# Side-chain requirements of a nanobody interface on a bacterial cyclase domain

This site presents a mixed chemical problem: exposed backbone groups and charged side chains lie beside aromatic and aliphatic ones, so a binder must replace the hydrogen bonds of displaced water while also fitting nonpolar surface. The target is an adenylate/guanylate cyclase domain-containing protein from a Rhodospirillales bacterium, and the binder is a nanobody. All structures and binding outcomes here come from computation, not experiment.

Target sequence: MRTLNEYFAALSEVIDRHGGAINQFQGDAMLVTFNTVTTDADHAASAVKTALGIQRVTEQRLFRGDIRLRTRCGVNTGKIVSGAIGTTDRLLYTVHGDEVNIAARLEQLNKEYGSYVLVTEQTAQAAGSDFTFDVVGEVTVRGRAAPTCVMTVKAE

Starting nanobody: QVQLVESGGGLVQPGGSLRLSCAASGITGPITAMGWYRQAPGKQRELVARSPRRLPPYYADSVKGRFTISRDNDKSTVYLQMNSLKPEDTAVYYCNIEIARDGSTIDLVSWGQGTQVTVSS

Backbone model:
């Protein structure tokens, strides 16, 4: 329990530093968005910097004094839907859409490759030249005509 | 509990070869990567080689062309073939493994206790 609290605190610091917004938790996973709560013209780069920063923190820090943990990150860029959805009896705030589902798929796909950060081609194109990206595969997304390329990333 | 046991270290002359082995037991999830790190006296632990599950191995620049990582997934064992050894390769060598946990985005990283490699004329 204390180890997970230290883990989440460390990740939250990196997320906050780069302007990310934590939108929800599912188990021990977090959905982080950029250019949603605050304006960020470089949101793809901010997301990639966040994912790489998380890897640096988890590599450097021993949790509970002796435990190392690693976090898998999936990053996608695109238009997402947020807002109030409800009836006369209740109002729900949610973030959803195909682009969110793609990011979740990339997070899980890291297990297959043994990687810790995977990004979509759209993210690579939007993030710019401060990073090196290499294609490692594709994912299929319901409702899309073509698969989306999946890439690894390093900071330049 | 995951246990890692390194073996194959020792004293060797410059230009010689050693093969390190690391056997893992007590594993309760898919292994996503296996690797070797080293730590020389007074220095920080540094990556030597990492073998991801489905990506090419990665090597530190200082060992490329001389060291080869390989693994036997059926035996949960990782090897490091070290050729053309130099005095600068003298260090304690640690293996590690990275294990995915079902239903979790957080992977567990486990380390061995290390095996000494000494390269001396």
């Amino acid at each position: 329990m204390r180890t997970l609290n230290e883990y989440f605190a460390a990740l939250s610091e990196v997320i906050d530093r780069h302007g990310g917004a934590i939108n929800q938790f599912q188990g021990d996973a977090m959905l982080v968005t950029f250019n949603t709560v605050t304006t960020d013209a470089d949101h793809a780069a901010s997301a990639v910097k966040t994912a790489l920063g998380i890897q640096r923190v988890t590599e450097q820090r021993l949790f509970r004094g002796d435990i190392r943990l690693r976090t898998r990150c999936g990053v996608n860029t695109g238009k997402i839907v947020s807002g109030a959805i409800g009836t006369t009896d209740r109002l729900l705030y949610t973030v959803h859409g195909d682009e969110v589902n793609i990011a979740a798929r990339l997070e899980q796909l890291n297990k297959e490759y043994g990687s810790y950060v995977l990004v979509t081609e759209q993210t690579a194109q939007a993030a710019g030249s401060d990073f090196t990206f290499d294609v490692v595969g594709e994912v299929t997304v319901r409702g899309r005509a073509a698969p989306t390329c999946v890439m690894t990333v390093k900071a330049e | 509990q995951v246990q890692l046991v390194e073996s194959g270290g020792g004293l060797v002359q410059p230009g010689g070869s050693l093969r390190l082995s690391c056997a893992a037991s007590g594993i309760t999830g898919p292994i996503t990567a296996m690797g070797w790190y080293r730590q020389a006296p007074g220095k920080q632990r540094e990556l030597v080689a990492r073998s991801p599950r489905r990506l090419p191995p990665y090597y530190a620049d200082s060992v490329k062309g001389r060291f080869t990582i390989s693994r036997d997934n059926d035996k949960s064992t990782v090897y490091l073939q070290m050729n053309s050894l130099k005095p600068e390769d003298t260090a304690v060598y640690y293996c590690n493994i990275e294990i995915a946990r079902d239903g979790s985005t957080i992977d567990l990283v486990s380390w061995g206790q290390g095996t000494q490699v000494t390269v001396s004329s």

Numbering is sequential along each chain and follows no antibody scheme. Mutations always refer to the nanobody. Each variant is built on the current lead, initially the starting nanobody, and is set aside unless it becomes the new lead.

## CDR3 and CDR2 contacts

T105P alters a CDR3 threonine that touches target D28 and A29 and hydrogen-bonds to target D28, R72 and E107. With the current lead as the baseline, it keeps predicted affinity about level. Proline loses several hydrogen bonds but keeps the backbone pairing with R72 and packs against D28, A29 and E107, suggesting that the hydroxyl is dispensable.

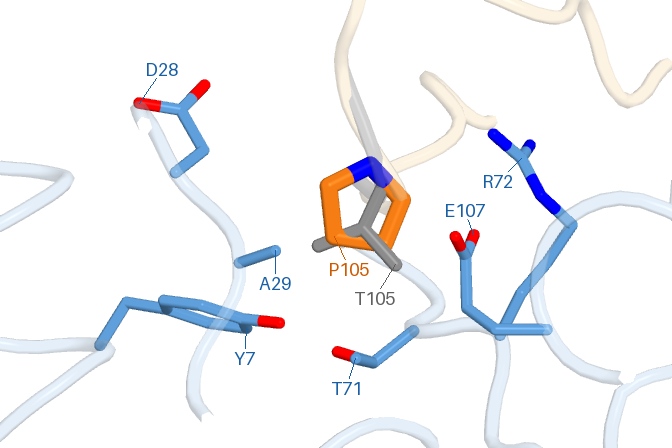
T105P near target D28, A29, R72 and E107, with the old side chain gray, the new one orange and target residues blue. Here and below, any dashes link polar atoms that lie close in one sampled model; a bond that most other predictions lack is treated as absent in the text.

R50L replaces a CDR2 arginine that hydrogen-bonds to the backbone of target G114. Versus the current lead, this variant is predicted to be a much weaker binder. No reliable docking emerges, plausibly because leucine has no side-chain donor for that backbone.

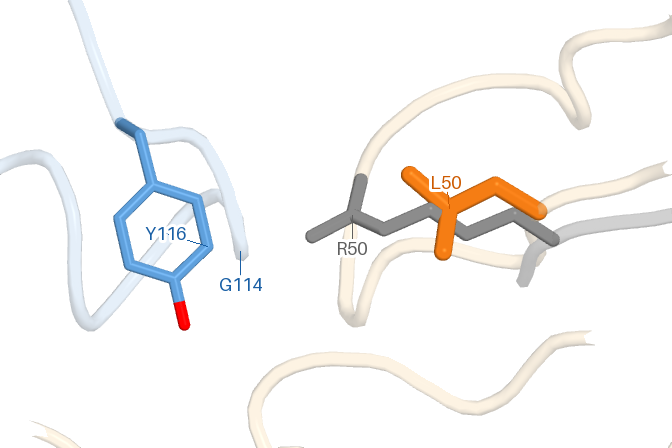
R50L near target G114 and Y116.

S104A and D107Y change two polar CDR3 residues. The serine hydrogen-bonds to target D28 and R72, while the aspartate pairs with the target R70 backbone, salt-bridges R72 and hydrogen-bonds to Y116. Built from the current lead, the variant is modelled as far weaker. Its placement is uncertain, and either the missing hydroxyl or the bulky ring could be responsible.

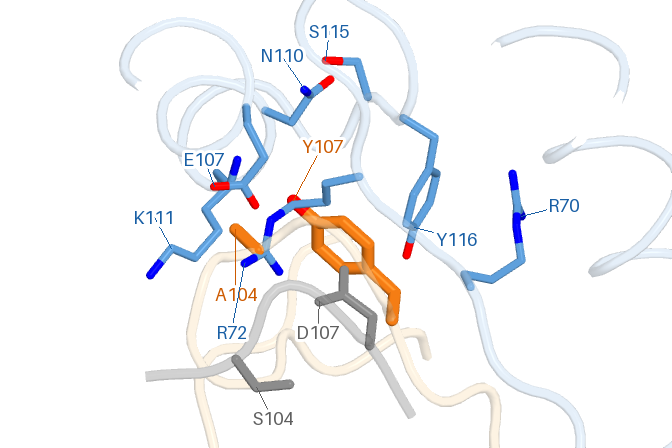
S104A and D107Y overlaid on the earlier pose, near target R70, R72 and Y116.

## CDR3 along the target strand

D107N exchanges that same aspartate, the partner of target R70, R72 and Y116, for its amide. It raises predicted affinity greatly and becomes the current lead. Asparagine retains the R70 backbone pairing, and both hydrogen-bonds to and packs against R72 and Y116. Although the salt bridge is gone, a neutral group probably costs less to strip of water while still satisfying these partners.

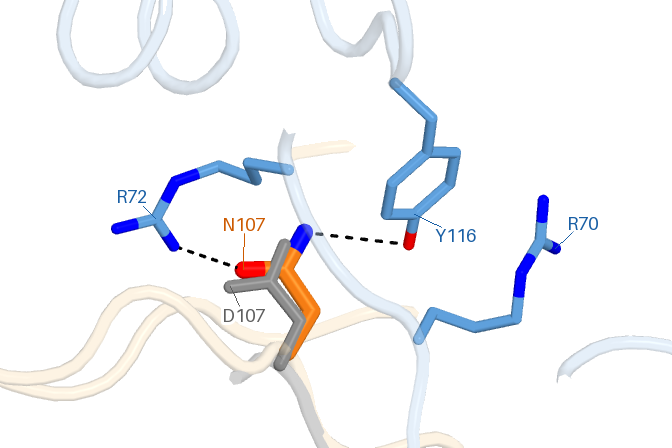
D107N beside target R70, R72 and Y116.

T105P is next combined with I106Y, changing the threonine bonded to target D28, R72 and E107 and an isoleucine resting on target Y7, D28 and L69. The variant is predicted to bind more strongly, and both mutations enter the lead. Tyrosine contacts target L4, D28 and L69, hydrogen-bonding to D28 and, through its backbone, to R72. Framework Y37 also meets target F63. Since T105P alone was neutral earlier, tyrosine is the likelier contributor, though it is not tested separately.

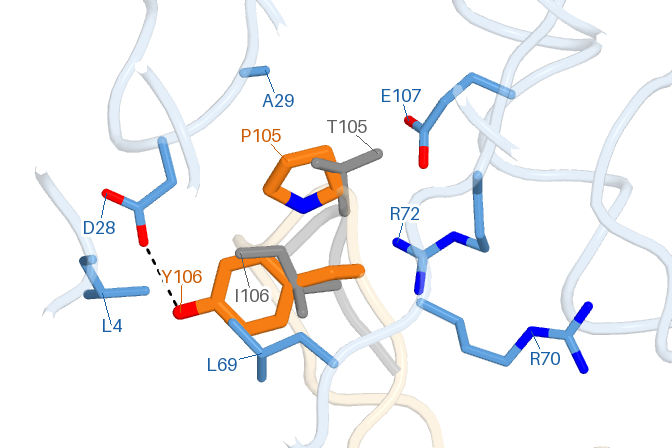
T105P and I106Y near target L4, D28, L69 and R72.

R50F, L55I and P105G alter the arginine bonded to target G114, a CDR2 leucine on target Y113 and V136, and the proline on target D28 and A29. This variant is expected to bind far more weakly, and the model cannot place it confidently. Loss of the arginine echoes R50L, but a reshaped leucine contact or a more flexible CDR3 may also contribute.

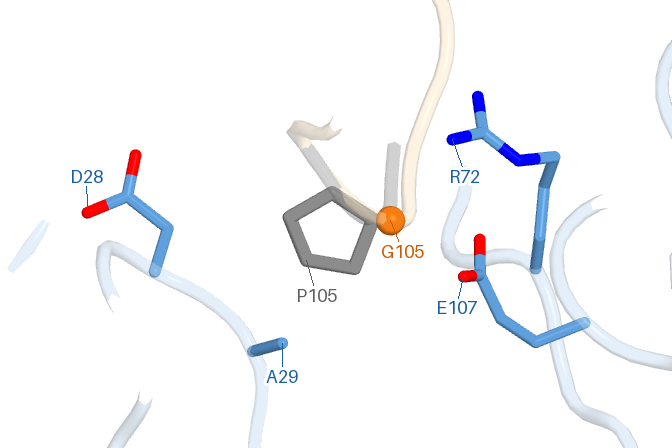
P105G overlaid on the earlier pose, near target D28, A29 and R72.

R101I, D102P and P105V replace an arginine that grazes target R72, an aspartate salt-bridged to target K111, and the proline on target D28 and A29. Together they raise predicted affinity, and all three join the lead. I101 only brushes target L69, and P102 makes no lasting contact. Valine restores a backbone hydrogen bond to D28, which proline cannot donate, and packs on target E107. Nanobody S104 regains its D28 bond, while Y106 leaves target L4 and reaches F8 and T71. The loop may be better seated, but no single mutation can be credited.

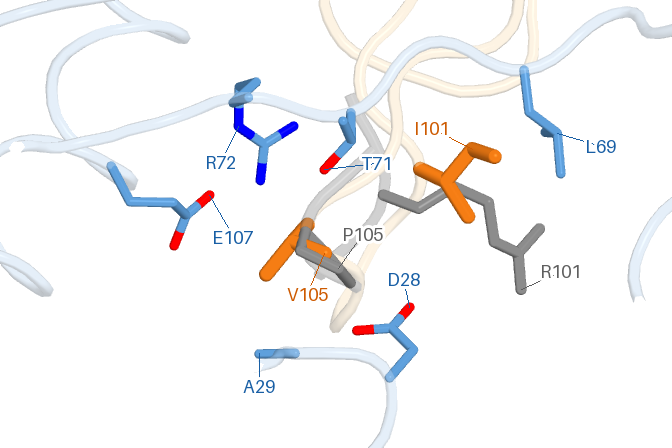
P105V and R101I near target D28, A29, L69, R72 and E107.

V105P, Y106L and N107D change the valine bonded to target D28, the tyrosine nestled among target Y7, F8, D28, L69 and T71, and the asparagine on target R72 and Y116. The result is predicted to be a much weaker binder. Proline gives up the D28 backbone bond, leucine misses F8 and L69, and aspartate restores the R72 salt bridge. Reversing the favorable D107N mutation probably explains part of the decline.

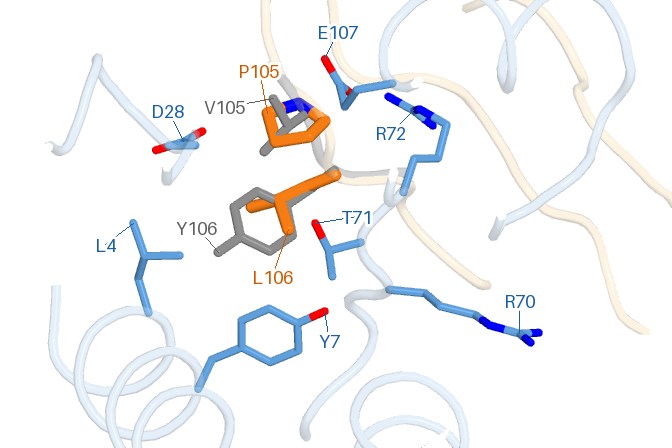
V105P and Y106L near target Y7, D28, T71 and R72.

## The target surface from K111 to Y116

R50Y, P52W and R54W place aromatic rings in CDR2, where R50 and P52 contact target G114, and R54 salt-bridges target E112 and pairs with the Y113 backbone. Modelled binding is far weaker, with no dependable arrangement of the complex. Three large rings may crowd this surface while removing two polar interactions.

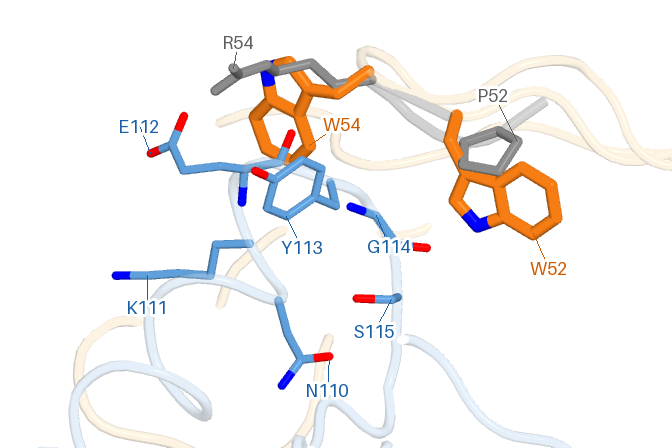
P52W and R54W overlaid on the earlier pose, near target E112, Y113 and G114.

L55V, A100P and V105P affect residues lying on target Y113 and V136, on K111, and on D28, A29 and E107, respectively. The combination sharply lowers predicted affinity. The shorter V55 no longer reaches V136, and P105 loses the D28 backbone bond, although P100 still touches K111. Hydrogen bonds from nanobody R54 to target Y113 and from S104 to target D28 also disappear, suggesting that both loops are disturbed.

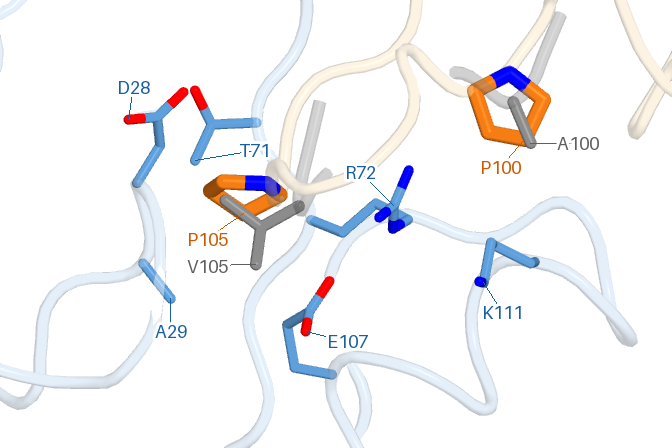
A100P and V105P near target D28, E107 and K111.

E98S, Y106W and S110T replace a CDR3 glutamate hydrogen-bonded to target Y116, the tyrosine against target Y7 and F8, and a serine that skims target R68. This variant is predicted to be much weaker, and its binding mode is unresolved. Serine may fall short of Y116, or tryptophan may overfill the tyrosine's site.

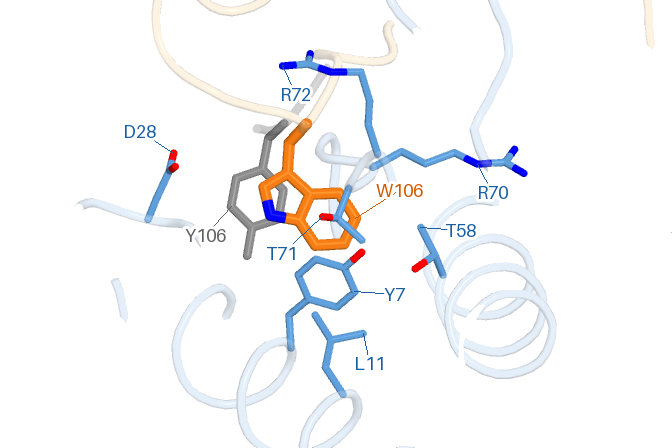
Y106W overlaid on the earlier pose, near target Y7, D28 and T71.

N107A removes the amide that hydrogen-bonds to target R72 and Y116. The computed outcome is weaker binding than the current lead. Alanine preserves the R70 backbone pairing and some Y116 packing but loses both side-chain hydrogen bonds. Neutrality alone therefore seems insufficient here.

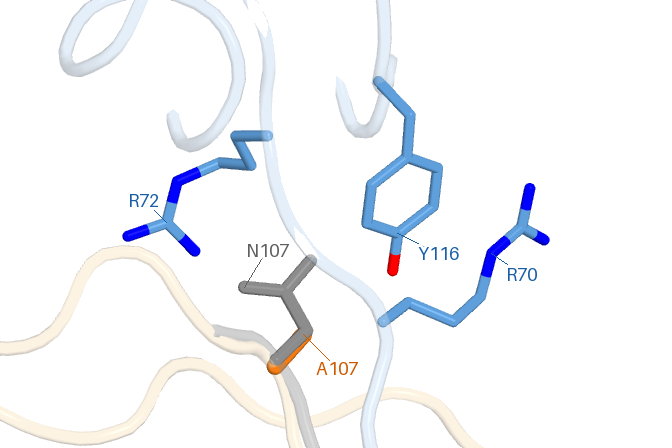
N107A beside target R70, R72 and Y116.

## The loop margins

Y58H changes a CDR2 tyrosine with no persistent target contact. Predicted affinity stays near baseline. Histidine likewise finds no partner, consistent with a position outside the interface.

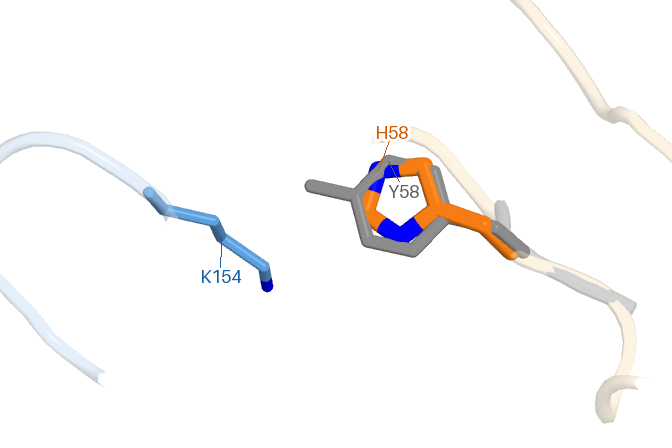
Y58H with target K154.

Y58E and G103L alter that same tyrosine and a CDR3 glycine in marginal contact with target D28. The variant is predicted to bind about as well as the current lead. Glutamate makes no steady contact and leucine only grazes D28, so both probably face mostly solvent.

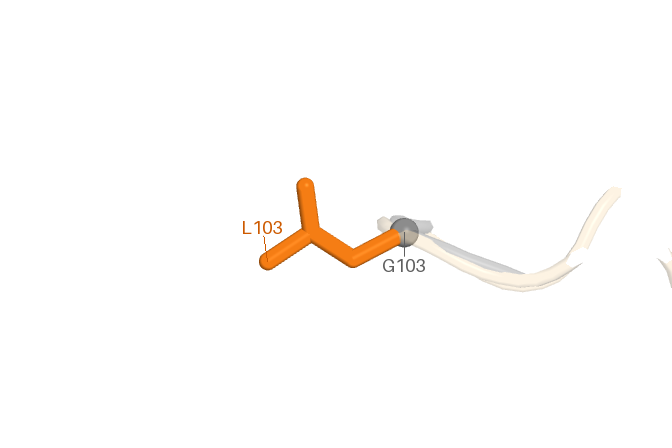
G103L, with no target residue close enough to be drawn.

## The center of CDR3

E98V, Y106R and N107Y replace the glutamate on target Y116, the tyrosine on target Y7 and F8, and the asparagine bonded to target R72 and Y116. The variant is modelled as a far weaker binder. R106 salt-bridges target D28 but loses F8 and T71, and V98 scarcely reaches Y116. Y107 hydrogen-bonds to the backbone of target N110, K111 and S115 in place of the R72 and Y116 side chains. These new interactions apparently do not compensate for those lost.

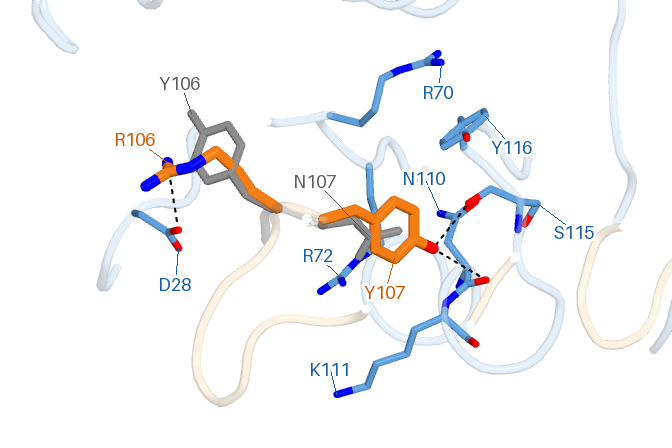
Y106R and N107Y near target D28, R72, K111 and Y116.

Y106F and N107A remove the hydroxyl from the ring against target Y7 and F8, and the amide bonded to target R72 and Y116. Predicted affinity falls steeply. Alanine again loses both side-chain bonds, while phenylalanine keeps the ring's packing and adds target L4. The decline exceeds that of N107A alone, hinting that the hydroxyl matters, although the contacts do not show why.

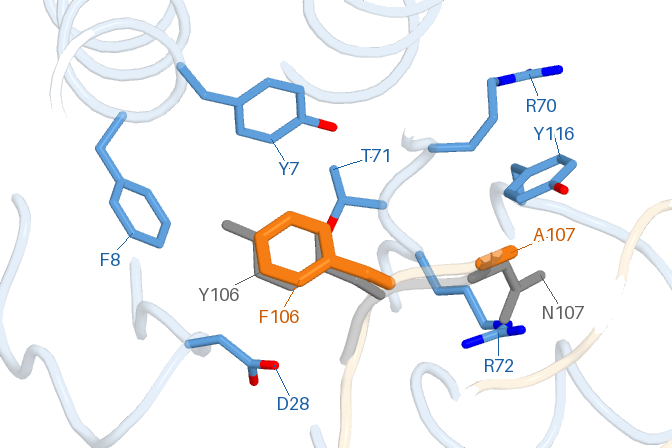
Y106F and N107A near target Y7, F8, R72 and Y116.

Y106D and N107M change the same ring on target Y7 and F8 and the same amide on target R72 and Y116. The variant is expected to bind much more weakly, and no credible complex forms in the model. Aspartate would put negative charge near target D28, and methionine cannot reproduce the amide's hydrogen bonds.

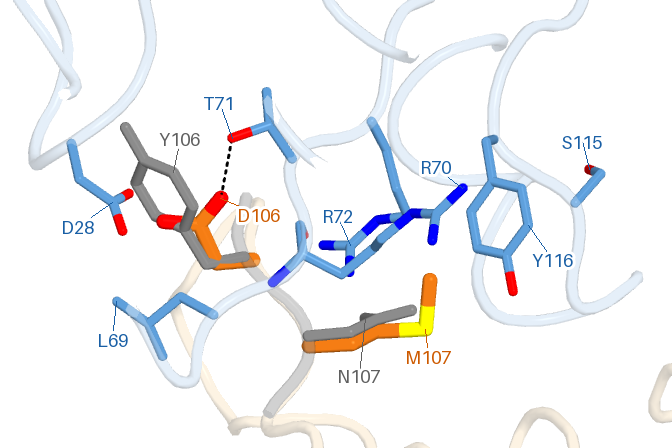
Y106D and N107M near target D28, L69, R72 and Y116.

S104G and L108E replace the serine bonded to target D28 and R72 and a leucine lying against target R68. Computed binding is far weaker, and the nanobody's position is uncertain. Added flexibility, the missing hydroxyl or lost nonpolar packing could each contribute, despite glutamate's potential attraction to R68.

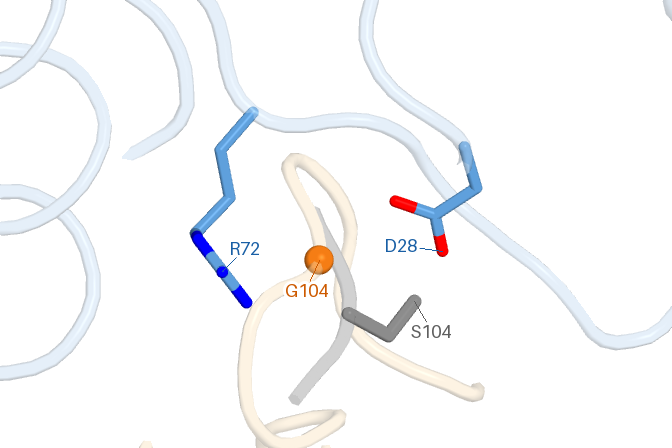
S104G overlaid on the earlier pose, near target D28 and R72.

## The interface as a whole

The best design carries R101I, D102P, T105V, I106Y and D107N. It is predicted to bind far more strongly than the starting nanobody, with a confidently modelled interface.

Final nanobody: QVQLVESGGGLVQPGGSLRLSCAASGITGPITAMGWYRQAPGKQRELVARSPRRLPPYYADSVKGRFTISRDNDKSTVYLQMNSLKPEDTAVYYCNIEIAIPGSVYNLVSWGQGTQVTVSS

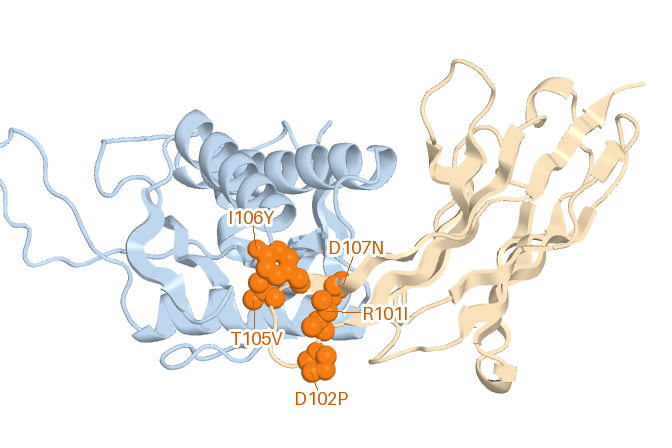
The final complex, with the target pale blue, the nanobody pale orange and side chains that differ from the start as orange spheres.

The predictions favor a CDR3 that pairs its backbone with target R68, R70 and R72. The clearest side-chain preference is at nanobody position 107, where a compact, neutral amide serves target R72 and Y116 better than aspartate or alanine. Position 106 favors tyrosine against target Y7, F8, L69 and T71, and position 105 suits valine, with its backbone free to bond to target D28, though both assignments rest on combined mutations.

In CDR2, the predictions favor keeping R50 for the target G114 backbone. Less directly, they support nanobody R54 for target E112, L55 for Y113 and V136, E98 for Y116, S104 for D28 and L108 for R68. Nanobody positions 58 and 103 tolerate the changes tried. The features to avoid are charge or large rings at 107, loss of the arginine at 50, clustered aromatics in CDR2, and salt bridges gained at the expense of a close fit.